# Design review: an antibody Fv against a DUF3606 domain-containing protein

The surface under review was a helical face of a DUF3606 domain-containing protein from Xanthomonadaceae, along with the loops beside it. It mixed charged residues with a few hydrophobic ones, and an antibody Fv covered it using loops from both chains. Every structure and binding effect described here was computed, not measured, and any of them could be mistaken.

Target sequence: MSRRNPGPEPTPPDTEPVSENVDSRGRPRDPERVDVNDEWELRYWARELGLTEDQLRTAVRELGDLVTRLRQYTPPH

Starting design: VH: QVQLVESGGGVVQPGRSLRLSCAASGFTDDDGLFHWIRQSPGKGLEWVAIIGFELGWKYYADSVKGRFTISRDNSKNTLYLQMNSLRAEDTAVYYCAKEDLSIGRTQGYTDVWGQGTTVTVSS VL: DIQMTQSPSTLSTSVGDRVTITCRASQSVGIIVAWYQQKPGKAPKLLIYKASTASSGVPSRFSGSGSGTEFTLTISSLQPDDFATYYCQQFSVNSTFGQGTKLEIK

Predicted starting complex, target first:
């Protein structure tokens, strides 16, 4: 019988629409800017930055779309 | 065209407070990042603080953290820098400057600068 | 914080010379770098943004290049009006500037 625990679980199958903003490795084509109007990028960057999708929209509105800046975002109360 | 006019500079003793204002005019819409930037005699430009538009996110240079507070009053289109516990090294020309954002998109420049207001901290 | 190191600090040069000024970032900033010209008693004036895009009204002798950590401002044939101090700026949260390069008459 298998001895091993639940190892790392696969991410859910990709049910999201195909995005023009994704490169062949499943990463954003533009790694320096966030496009919050692309559903795939919104999910990708929200996860990468540890934010909810709504928090990421707010951060982009306040600070602009540069990833280096968005890493400094702290949601308001 | 957006124009920025600083005021409130002067000569003050160390340990005192001073509040700078930056009046903004000529706005069409709304989003942008505002900065305070200072320039000491014989020294280069030093970034001081930044504030966002709607939710007012703020960030400060280490040299001023805990002593300076950036704020804005959108109803008056005015940016402020409250400077407490002033030190001789805070002596500088203080500029406000606007960083252009186009609906959440960083353009990578501050294209509108005020003419500056001078703060002198001396005994 | 990202530091911008600008060189040279001072450059003695003559009208007609080709001038190159360099900024190096302590970590990658992509292409989001601006260059400014400042004359005594005046606020800085934008010359170049996004490393290589000239601002409106900037003479064609000014050009910029670079990406990542190294950026240059070039003046192809220096004019008398170009003697000034030049600064680069990066746009992380702290938005820091280089130390400046003063162009002086030789």
């Amino acid at each position: 019988m298998s001895r091993r625990n639940p190892g790392p679980e696969p991410t859910p199958p990709d049910t999201e629409p195909v995005s023009e903003n994704v490169d062949s490795r499943g990463r954003p084509r533009d790694p320096e800017r966030v496009d919050v109007n692309d559903e795939w990028e919104l999910r990708y960057w929200a996860r990468e930055l540890g934010l909810t999708e709504d928090q990421l929209r707010t951060a982009v509105r306040e600070l602009g779309d540069l990833v280096t800046r968005l890493r400094q975002y702290t949601p308001p109360h | 065209q957006v124009q920025l006019v600083e005021s409130g500079g002067g000569v003050v003793q160390p340990g005192r407070s001073l509040r700078l204002s930056c009046a903004a005019s000529g706005f069409t819409d709304d989003d942008g990042l505002f900065h305070w930037i200072r320039q000491s005699p014989g020294k280069g430009l030093e970034w001081v603080a930044i504030i966002g538009f709607e939710l007012g996110w703020k960030y400060y240079a280490d040299s001023v953290k805990g002593r300076f507070t950036i704020s804005r009053d959108n109803s008056k289109n005015t940016l402020y820098l409250q400077m407490n516990s002033l030190r001789a090294e805070d002596t500088a020309v203080y500029y406000c400057a606007k960083e252009d954002l186009s609906i959440g998109r960083t353009q990578g420049y501050t294209d509108v600068w005020g003419q500056g207001t001078t703060v002198t901290v001396s005994s | 914080d990202i530091q911008m190191t600008q060189s040279p600090s001072t450059l003695s040069t003559s009208v007609g010379d080709r001038v190159t000024i360099t900024c190096r970032a302590s970590q990658s900033v992509g292409i989001i770098v601006a260059w400014y010209q400042q004359k005594p008693g005046k606020a800085p004036k934008l010359l170049i943004y996004k490393a290589s895009t000239a601002s409106s009204g900037v003479p064609s002798r000014f050009s910029g290049s670079g990406s990542g950590t190294e950026f240059t401002l070039t003046i192809s044939s220096l004019q008398p009006d170009d003697f000034a101090t030049y600064y680069c700026q990066q746009f992380s949260v702290n938005s820091t500037f280089g130390q400046g390069t003063k162009l002086e008459i030789k």

Binder residues are numbered sequentially along each chain. In the starting model, the heavy-chain CDR-H2 loop ran along target E62, with heavy-chain E54 forming a salt bridge to target R61. In CDR-H3, heavy-chain E99 paired with target R69 and heavy-chain R105 with target D65. The light chain reached target L66, R69 and Q72. Each mutant below was compared with the running best, which at first was this starting design.

## 1. Heavy-chain R105->L/light-chain S95->I

All told, the R105->L/S95->I mutant was predicted to bind the target much more weakly, so the running best stayed as it was. Heavy-chain R105, in CDR-H3, had formed a salt bridge with target D65 while lying against target R33, a residue of its own charge. Light-chain S95, in CDR-L3, had hydrogen-bonded to target R69. The mutant's modelled placement was too uncertain to read new contacts. Leucine cannot form a salt bridge, which probably mattered, but the two edits were not separated.

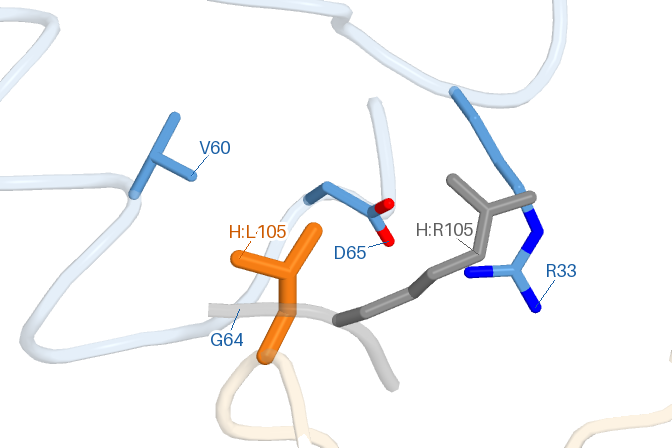
Close-up of heavy-chain R105->L near target R33, V60, G64 and D65, with the old side chain gray, the new one orange and the target's residues blue. The close-ups each come from a single predicted structure, whose polar contacts are dashed; the description keeps to bonds found in a majority of the models.

## 2. Heavy-chain L33->P/light-chain S95->Q

Scoring of L33->P/S95->Q against the target placed it far below the running best in predicted binding, and neither edit was kept. Heavy-chain L33, in CDR-H1, had rested against target L63, and light-chain S95 had bonded to target R69. Again the model gave no dependable placement. Glutamine can hydrogen-bond, so losing that ability cannot explain the result at S95. Proline's restricted backbone may have disturbed CDR-H1, though the pair leaves this open.

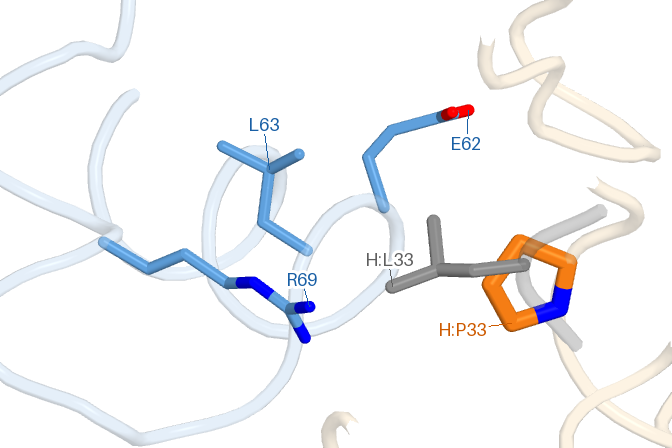
Close-up of heavy-chain L33->P, laid onto the earlier design's pose, with target E62, L63 and R69.

## 3. Heavy-chain T106->S

Predicted binding after T106->S was on par with that of the running best, which was left unchanged. Heavy-chain T106, in CDR-H3, made backbone hydrogen bonds to target R33 and D65 and touched target L66. Serine kept all of these. Heavy-chain F53, G56 and W57 also gained backbone bonds to target E62, without a predicted benefit. Serine is small and polar like threonine, so the lost methyl group was probably dispensable.

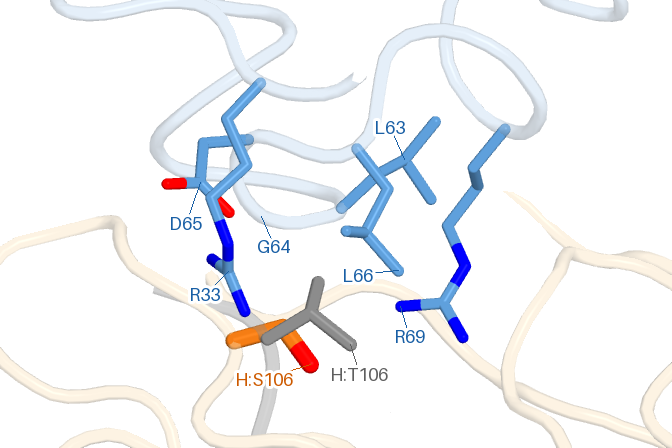
Close-up of heavy-chain T106->S with target R33, L63, G64, D65, L66 and R69.

## 4. Heavy-chain F53->S/heavy-chain G56->I

Carrying F53->S/G56->I, the binder was predicted to attach to the target more firmly, and both edits went into a new running best. Both positions are in CDR-H2. Heavy-chain F53 had offered target E62 only a backbone hydrogen bond. S53 kept a backbone bond there and added side-chain bonds to the backbone of target R61 and E62. G56 had only grazed target E62, whereas I56 made a backbone bond to it. Serine's hydroxyl can hydrogen-bond where phenylalanine's ring offers no such group, a likely part of the gain. How much each edit contributed is unknown.

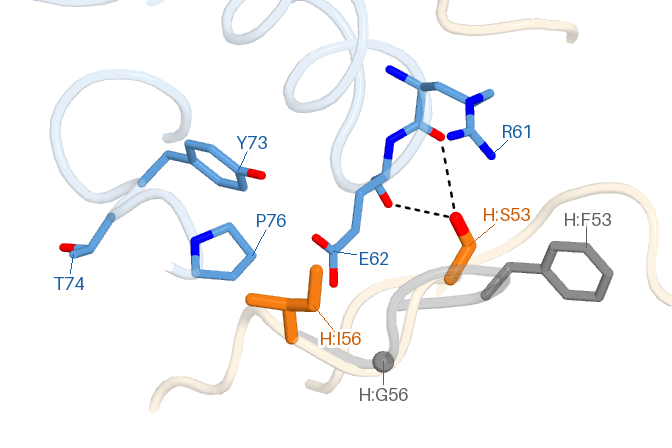
Close-up of heavy-chain F53->S and G56->I with target R61, E62, Y73, T74 and P76.

## 5. Heavy-chain W57->I/light-chain V93->L

With W57->I/V93->L in place, predicted binding to the target was stronger than for the running best, so both edits were carried forward. Heavy-chain W57, in CDR-H2, had touched target E62, L63 and Y73 and made a backbone bond to E62. I57 kept all of that and also reached target A59. Light-chain V93, in CDR-L3, had touched target R69 and Q72. L93 added contacts with target L63 and Y73 and a backbone bond to Q72. Leucine's larger hydrophobic side chain probably helped it meet L63, but the gain belongs to the pair.

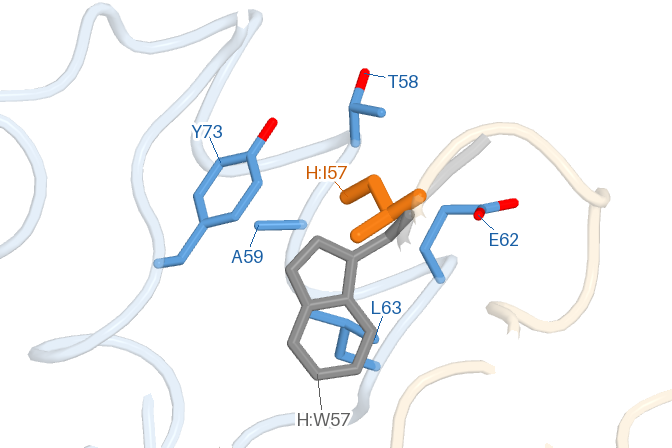
Close-up of heavy-chain W57->I, with the old binder laid onto the new pose, and target T58, A59, E62, L63 and Y73.

## 6. Light-chain S92->K

Binding was evaluated for S92->K, which was predicted to hurt it, and the edit was dropped. Light-chain S92, in CDR-L3, had hydrogen-bonded to target Q72 through its side chain. K92 lay against target T68 and Q72 without that bond, and neighboring light-chain N94 lost its backbone bond to Q72. The extra contact with T68 apparently did not make up for the lost hydrogen bonding.

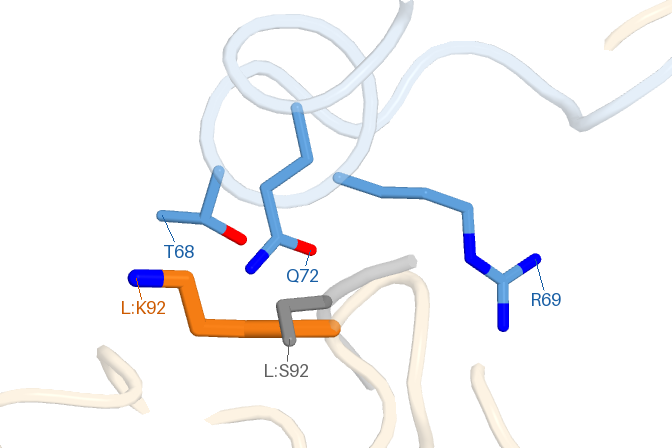
Close-up of light-chain S92->K with target T68, R69 and Q72.

## 7. Light-chain V33->L

All told, the V33->L mutant was predicted to bind the target no differently, and the running best stood. Light-chain V33, in CDR-L1, had no lasting contact with the target, and neither did L33. One hydrophobic side chain replaced another away from the interface, which probably explains the small effect.

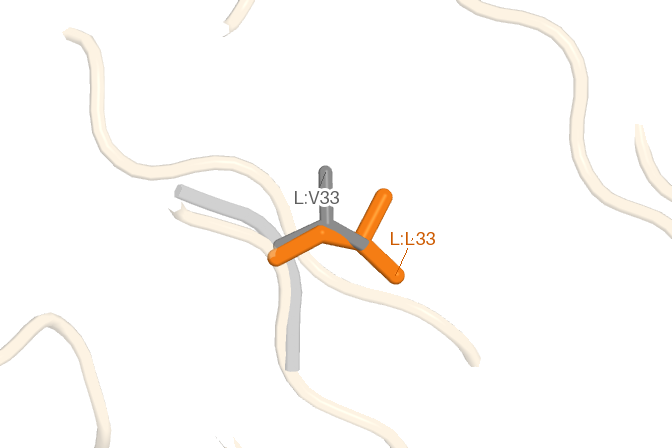
Close-up of light-chain V33->L, with no target residue close enough to be drawn.

## 8. Heavy-chain L33->F/heavy-chain I57->A

Scoring of L33->F/I57->A against the target placed it far below the running best in predicted binding, and neither edit was adopted. Heavy-chain L33 had rested against target L63. Heavy-chain I57 had covered target A59, E62, L63 and Y73 and held a backbone bond to E62. No trustworthy placement emerged for the mutant. Alanine is much smaller than isoleucine and likely gave up hydrophobic contact, but the effect of phenylalanine was not isolated.

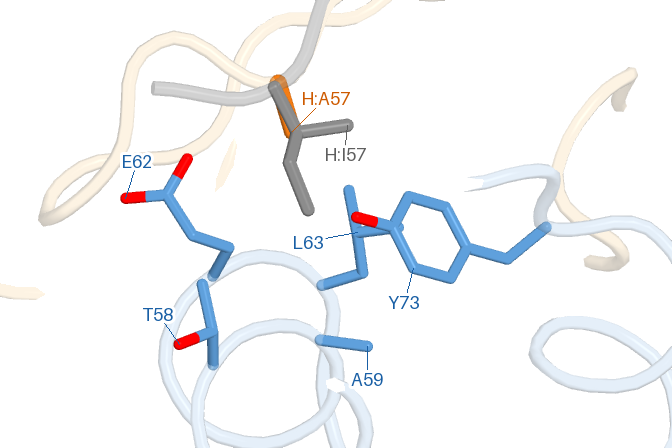
Close-up of heavy-chain I57->A, laid onto the earlier design's pose, with target T58, A59, E62, L63 and Y73.

## 9. Heavy-chain E54->Q

Predicted binding after E54->Q was on par with that of the running best, which was retained. Heavy-chain E54, in CDR-H2, formed a salt bridge with target R61 but sat close to target E62, which carries the same charge. Q54 still touched R61, also touched E62, and kept the backbone bond to E62. Losing the salt bridge may have been offset by removing the repulsion.

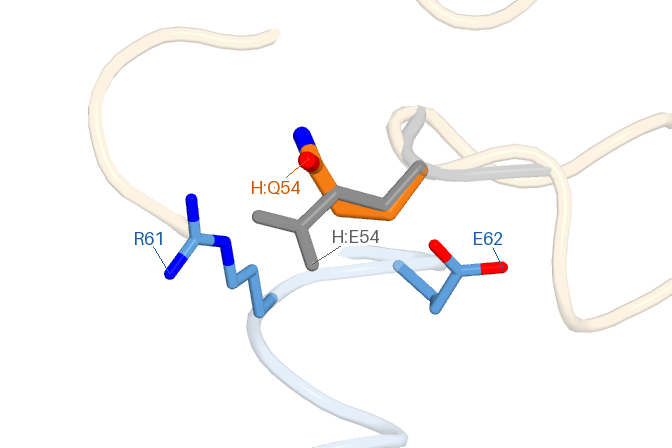
Close-up of heavy-chain E54->Q with target R61 and E62.

## 10. Heavy-chain L55->G

Carrying L55->G, the binder was predicted to attach to the target more firmly, and the edit was carried forward. Heavy-chain L55, in CDR-H2, had met target E62 only through a backbone hydrogen bond, which G55 preserved. The one other change was a loss, the backbone bond from light-chain N94 to target Q72. These contacts do not explain the gain. They suggest only that leucine's side chain was not needed here.

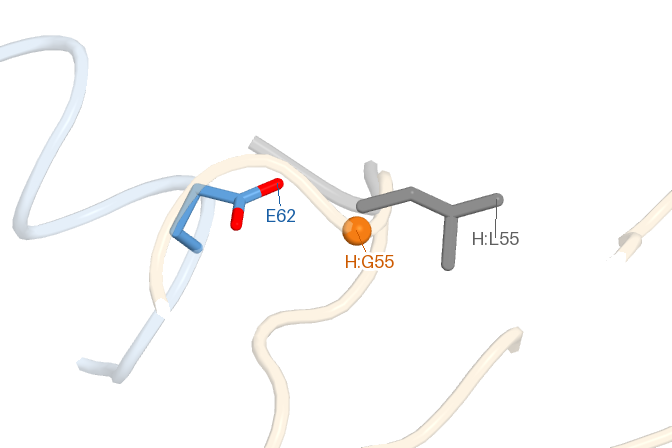
Close-up of heavy-chain L55->G with target E62.

## 11. Heavy-chain I57->H

With I57->H in place, predicted binding to the target was weaker than for the running best, so isoleucine stayed. H57 kept the backbone bond to target E62, gained side-chain hydrogen bonds to E62 and Y73, and touched P76, but it lost contact with A59. Elsewhere, heavy-chain Y59 lost its contact with target Y73, and light-chain L93 its contact with target L63. Histidine is more polar than isoleucine, probably a poorer match for A59 and L63 despite the new bonds.

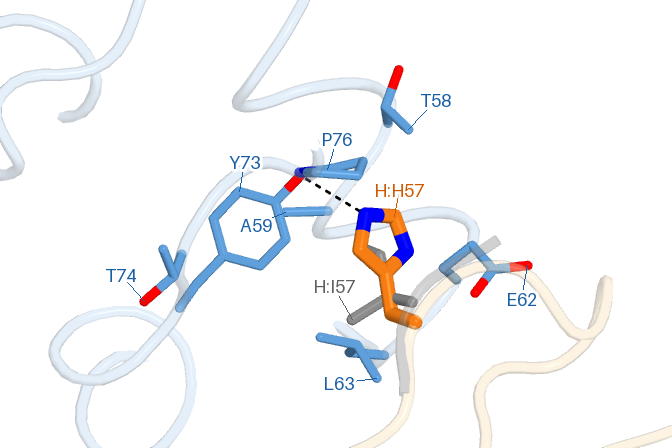
Close-up of heavy-chain I57->H with target T58, A59, E62, L63, Y73, T74 and P76.

## 12. Heavy-chain L33->V/heavy-chain L101->D

Binding was evaluated for L33->V/L101->D, which was predicted to hurt it, and both edits were set aside. V33 only brushed target E62 and L63, where L33 had rested firmly against L63. Heavy-chain L101, in CDR-H3, had lightly touched target R61, E62, L63 and G64, while D101 had no lasting contact. Heavy-chain G104 also lost its backbone bond to target D65. Valine's shorter side chain probably reached L63 less well, but the edits were not tested apart.

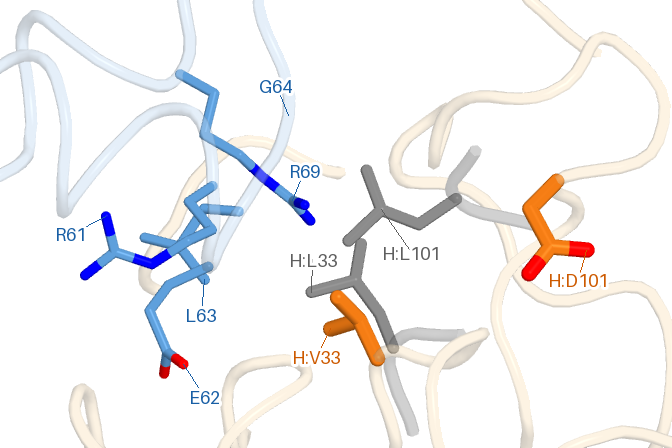
Close-up of heavy-chain L33->V and L101->D with target R61, E62, L63, G64 and R69.

## 13. Heavy-chain G55->K/heavy-chain E99->D

All told, the G55->K/E99->D mutant was predicted to bind the target much more weakly, and the running best was kept. Yet K55 retained the backbone bond to target E62, and D99, in CDR-H3, retained the salt bridge with target R69. The losses lay elsewhere: heavy-chain I57 left target A59, heavy-chain R105 left target R33, and light-chain F91 lost its backbone bond to target R69. Contacts at the edited positions do not account for so large a drop.

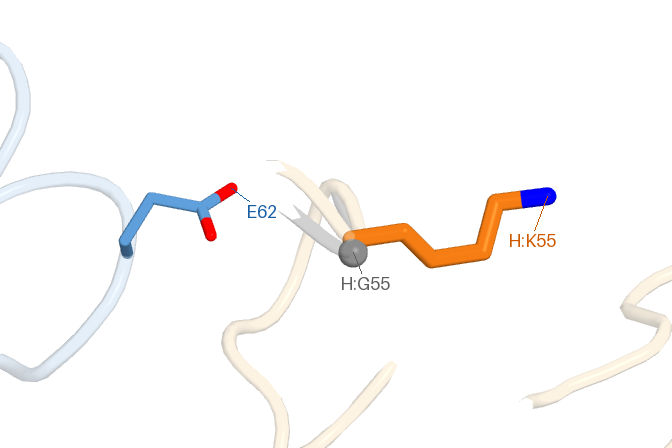
Close-up of heavy-chain G55->K with target E62.

## 14. Heavy-chain G104->R/light-chain F91->R

Scoring of G104->R/F91->R against the target placed it below the running best in predicted binding, and neither edit was kept. Heavy-chain G104, in CDR-H3, had bonded backbone to backbone with target D65. R104 made a backbone bond to target R33 instead, and heavy-chain R105 lost its contacts with R33 and D65. In CDR-L3, R91 kept F91's backbone bond to target R69. Adding positive charge near R33 and R69 was probably unfavorable, though the share of each edit is unknown.

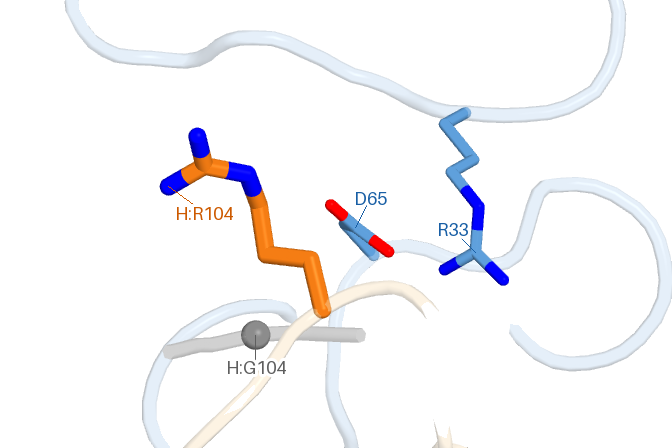
Close-up of heavy-chain G104->R, with the old binder laid onto the new pose, and target R33 and D65.

## 15. Heavy-chain I50->Q/light-chain I32->Q

Predicted binding after I50->Q/I32->Q was worse than that of the running best, which stood. Heavy-chain I50, in CDR-H2, had only skimmed target R69, and Q50 only skimmed L63. Light-chain I32, in CDR-L1, had rested against target L66, while Q32 made only slight contact with L66 and T68. Heavy-chain Y59 also lost its side-chain bond to the backbone of target T74. Polar glutamine was probably a poor partner for L66, but the pair hides each edit's share.

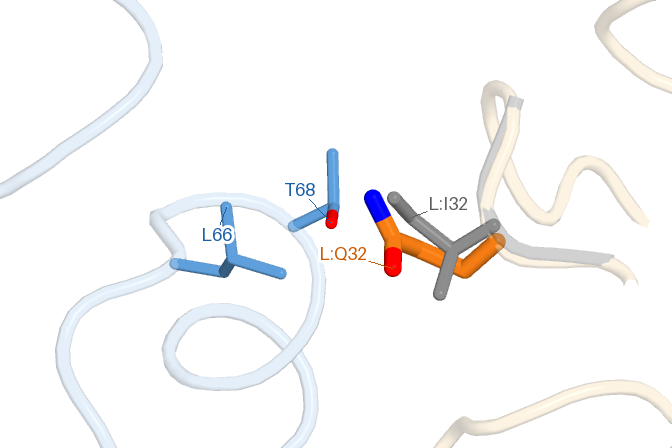
Close-up of light-chain I32->Q, with the old binder laid onto the new pose, and target L66 and T68.

## 16. Heavy-chain G52->A/heavy-chain L101->E

Carrying G52->A/L101->E, the binder was predicted to attach to the target much less firmly, and neither edit was adopted. In CDR-H2, A52 skimmed target E62 and L63 just as G52 had. E101 lost the light touches L101 had made. Nearby, heavy-chain S53 lost its side-chain bond to the backbone of target R61, and G55 its backbone bond to target E62. A charged side chain probably could not replace leucine beside L63, though the alanine edit may also have contributed.

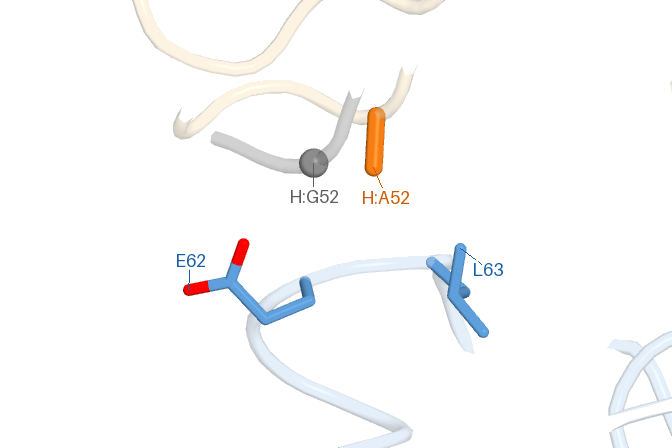
Close-up of heavy-chain G52->A with target E62 and L63.

## The final design

The overall best was the mutant from trial 10, carrying heavy-chain F53->S, L55->G, G56->I and W57->I with light-chain V93->L. It was predicted to bind far better than the starting design.

Final design: VH: QVQLVESGGGVVQPGRSLRLSCAASGFTDDDGLFHWIRQSPGKGLEWVAIIGSEGIIKYYADSVKGRFTISRDNSKNTLYLQMNSLRAEDTAVYYCAKEDLSIGRTQGYTDVWGQGTTVTVSS VL: DIQMTQSPSTLSTSVGDRVTITCRASQSVGIIVAWYQQKPGKAPKLLIYKASTASSGVPSRFSGSGSGTEFTLTISSLQPDDFATYYCQQFSLNSTFGQGTKLEIK

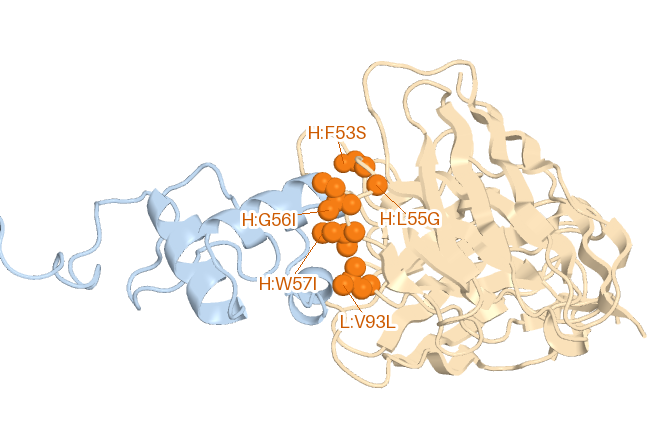
The whole final complex, with the target pale blue, the binder pale orange and the side chains that differ from the start shown as orange spheres.

## What this target wants from a binder

The predictions favored a CDR-H2 that follows target R61 and E62 closely. Serine at heavy-chain 53 and isoleucine at 56 did well together. Glycine at 55 helped on its own, whereas lysine there fared badly alongside another edit. Position 57 favored isoleucine: histidine alone lowered predicted binding, and alanine did so in a pair. At 54, glutamate and glutamine were interchangeable.

Around target L63, the predictions favored leucine at heavy-chain 33 and 101 and at light-chain 93. Every replacement tried at 33 or 101 lost ground, but always in a pair. Isoleucine at light-chain 32 suited target L66, with the same doubt about its polar replacement.

In CDR-H3, the model favored keeping R105 opposite target D65, E99 opposite target R69, and glycine at 104, although the evidence at all three came from paired edits. Position 106 accepted serine or threonine. In CDR-L3, serine at 92 was preferred to lysine, and serine at 95 was safer than either larger residue tried, again only in pairs.

The main things to avoid were acids at heavy-chain 101, polar residues facing target L63 or L66, and probably extra positive charge near target R33 and R69.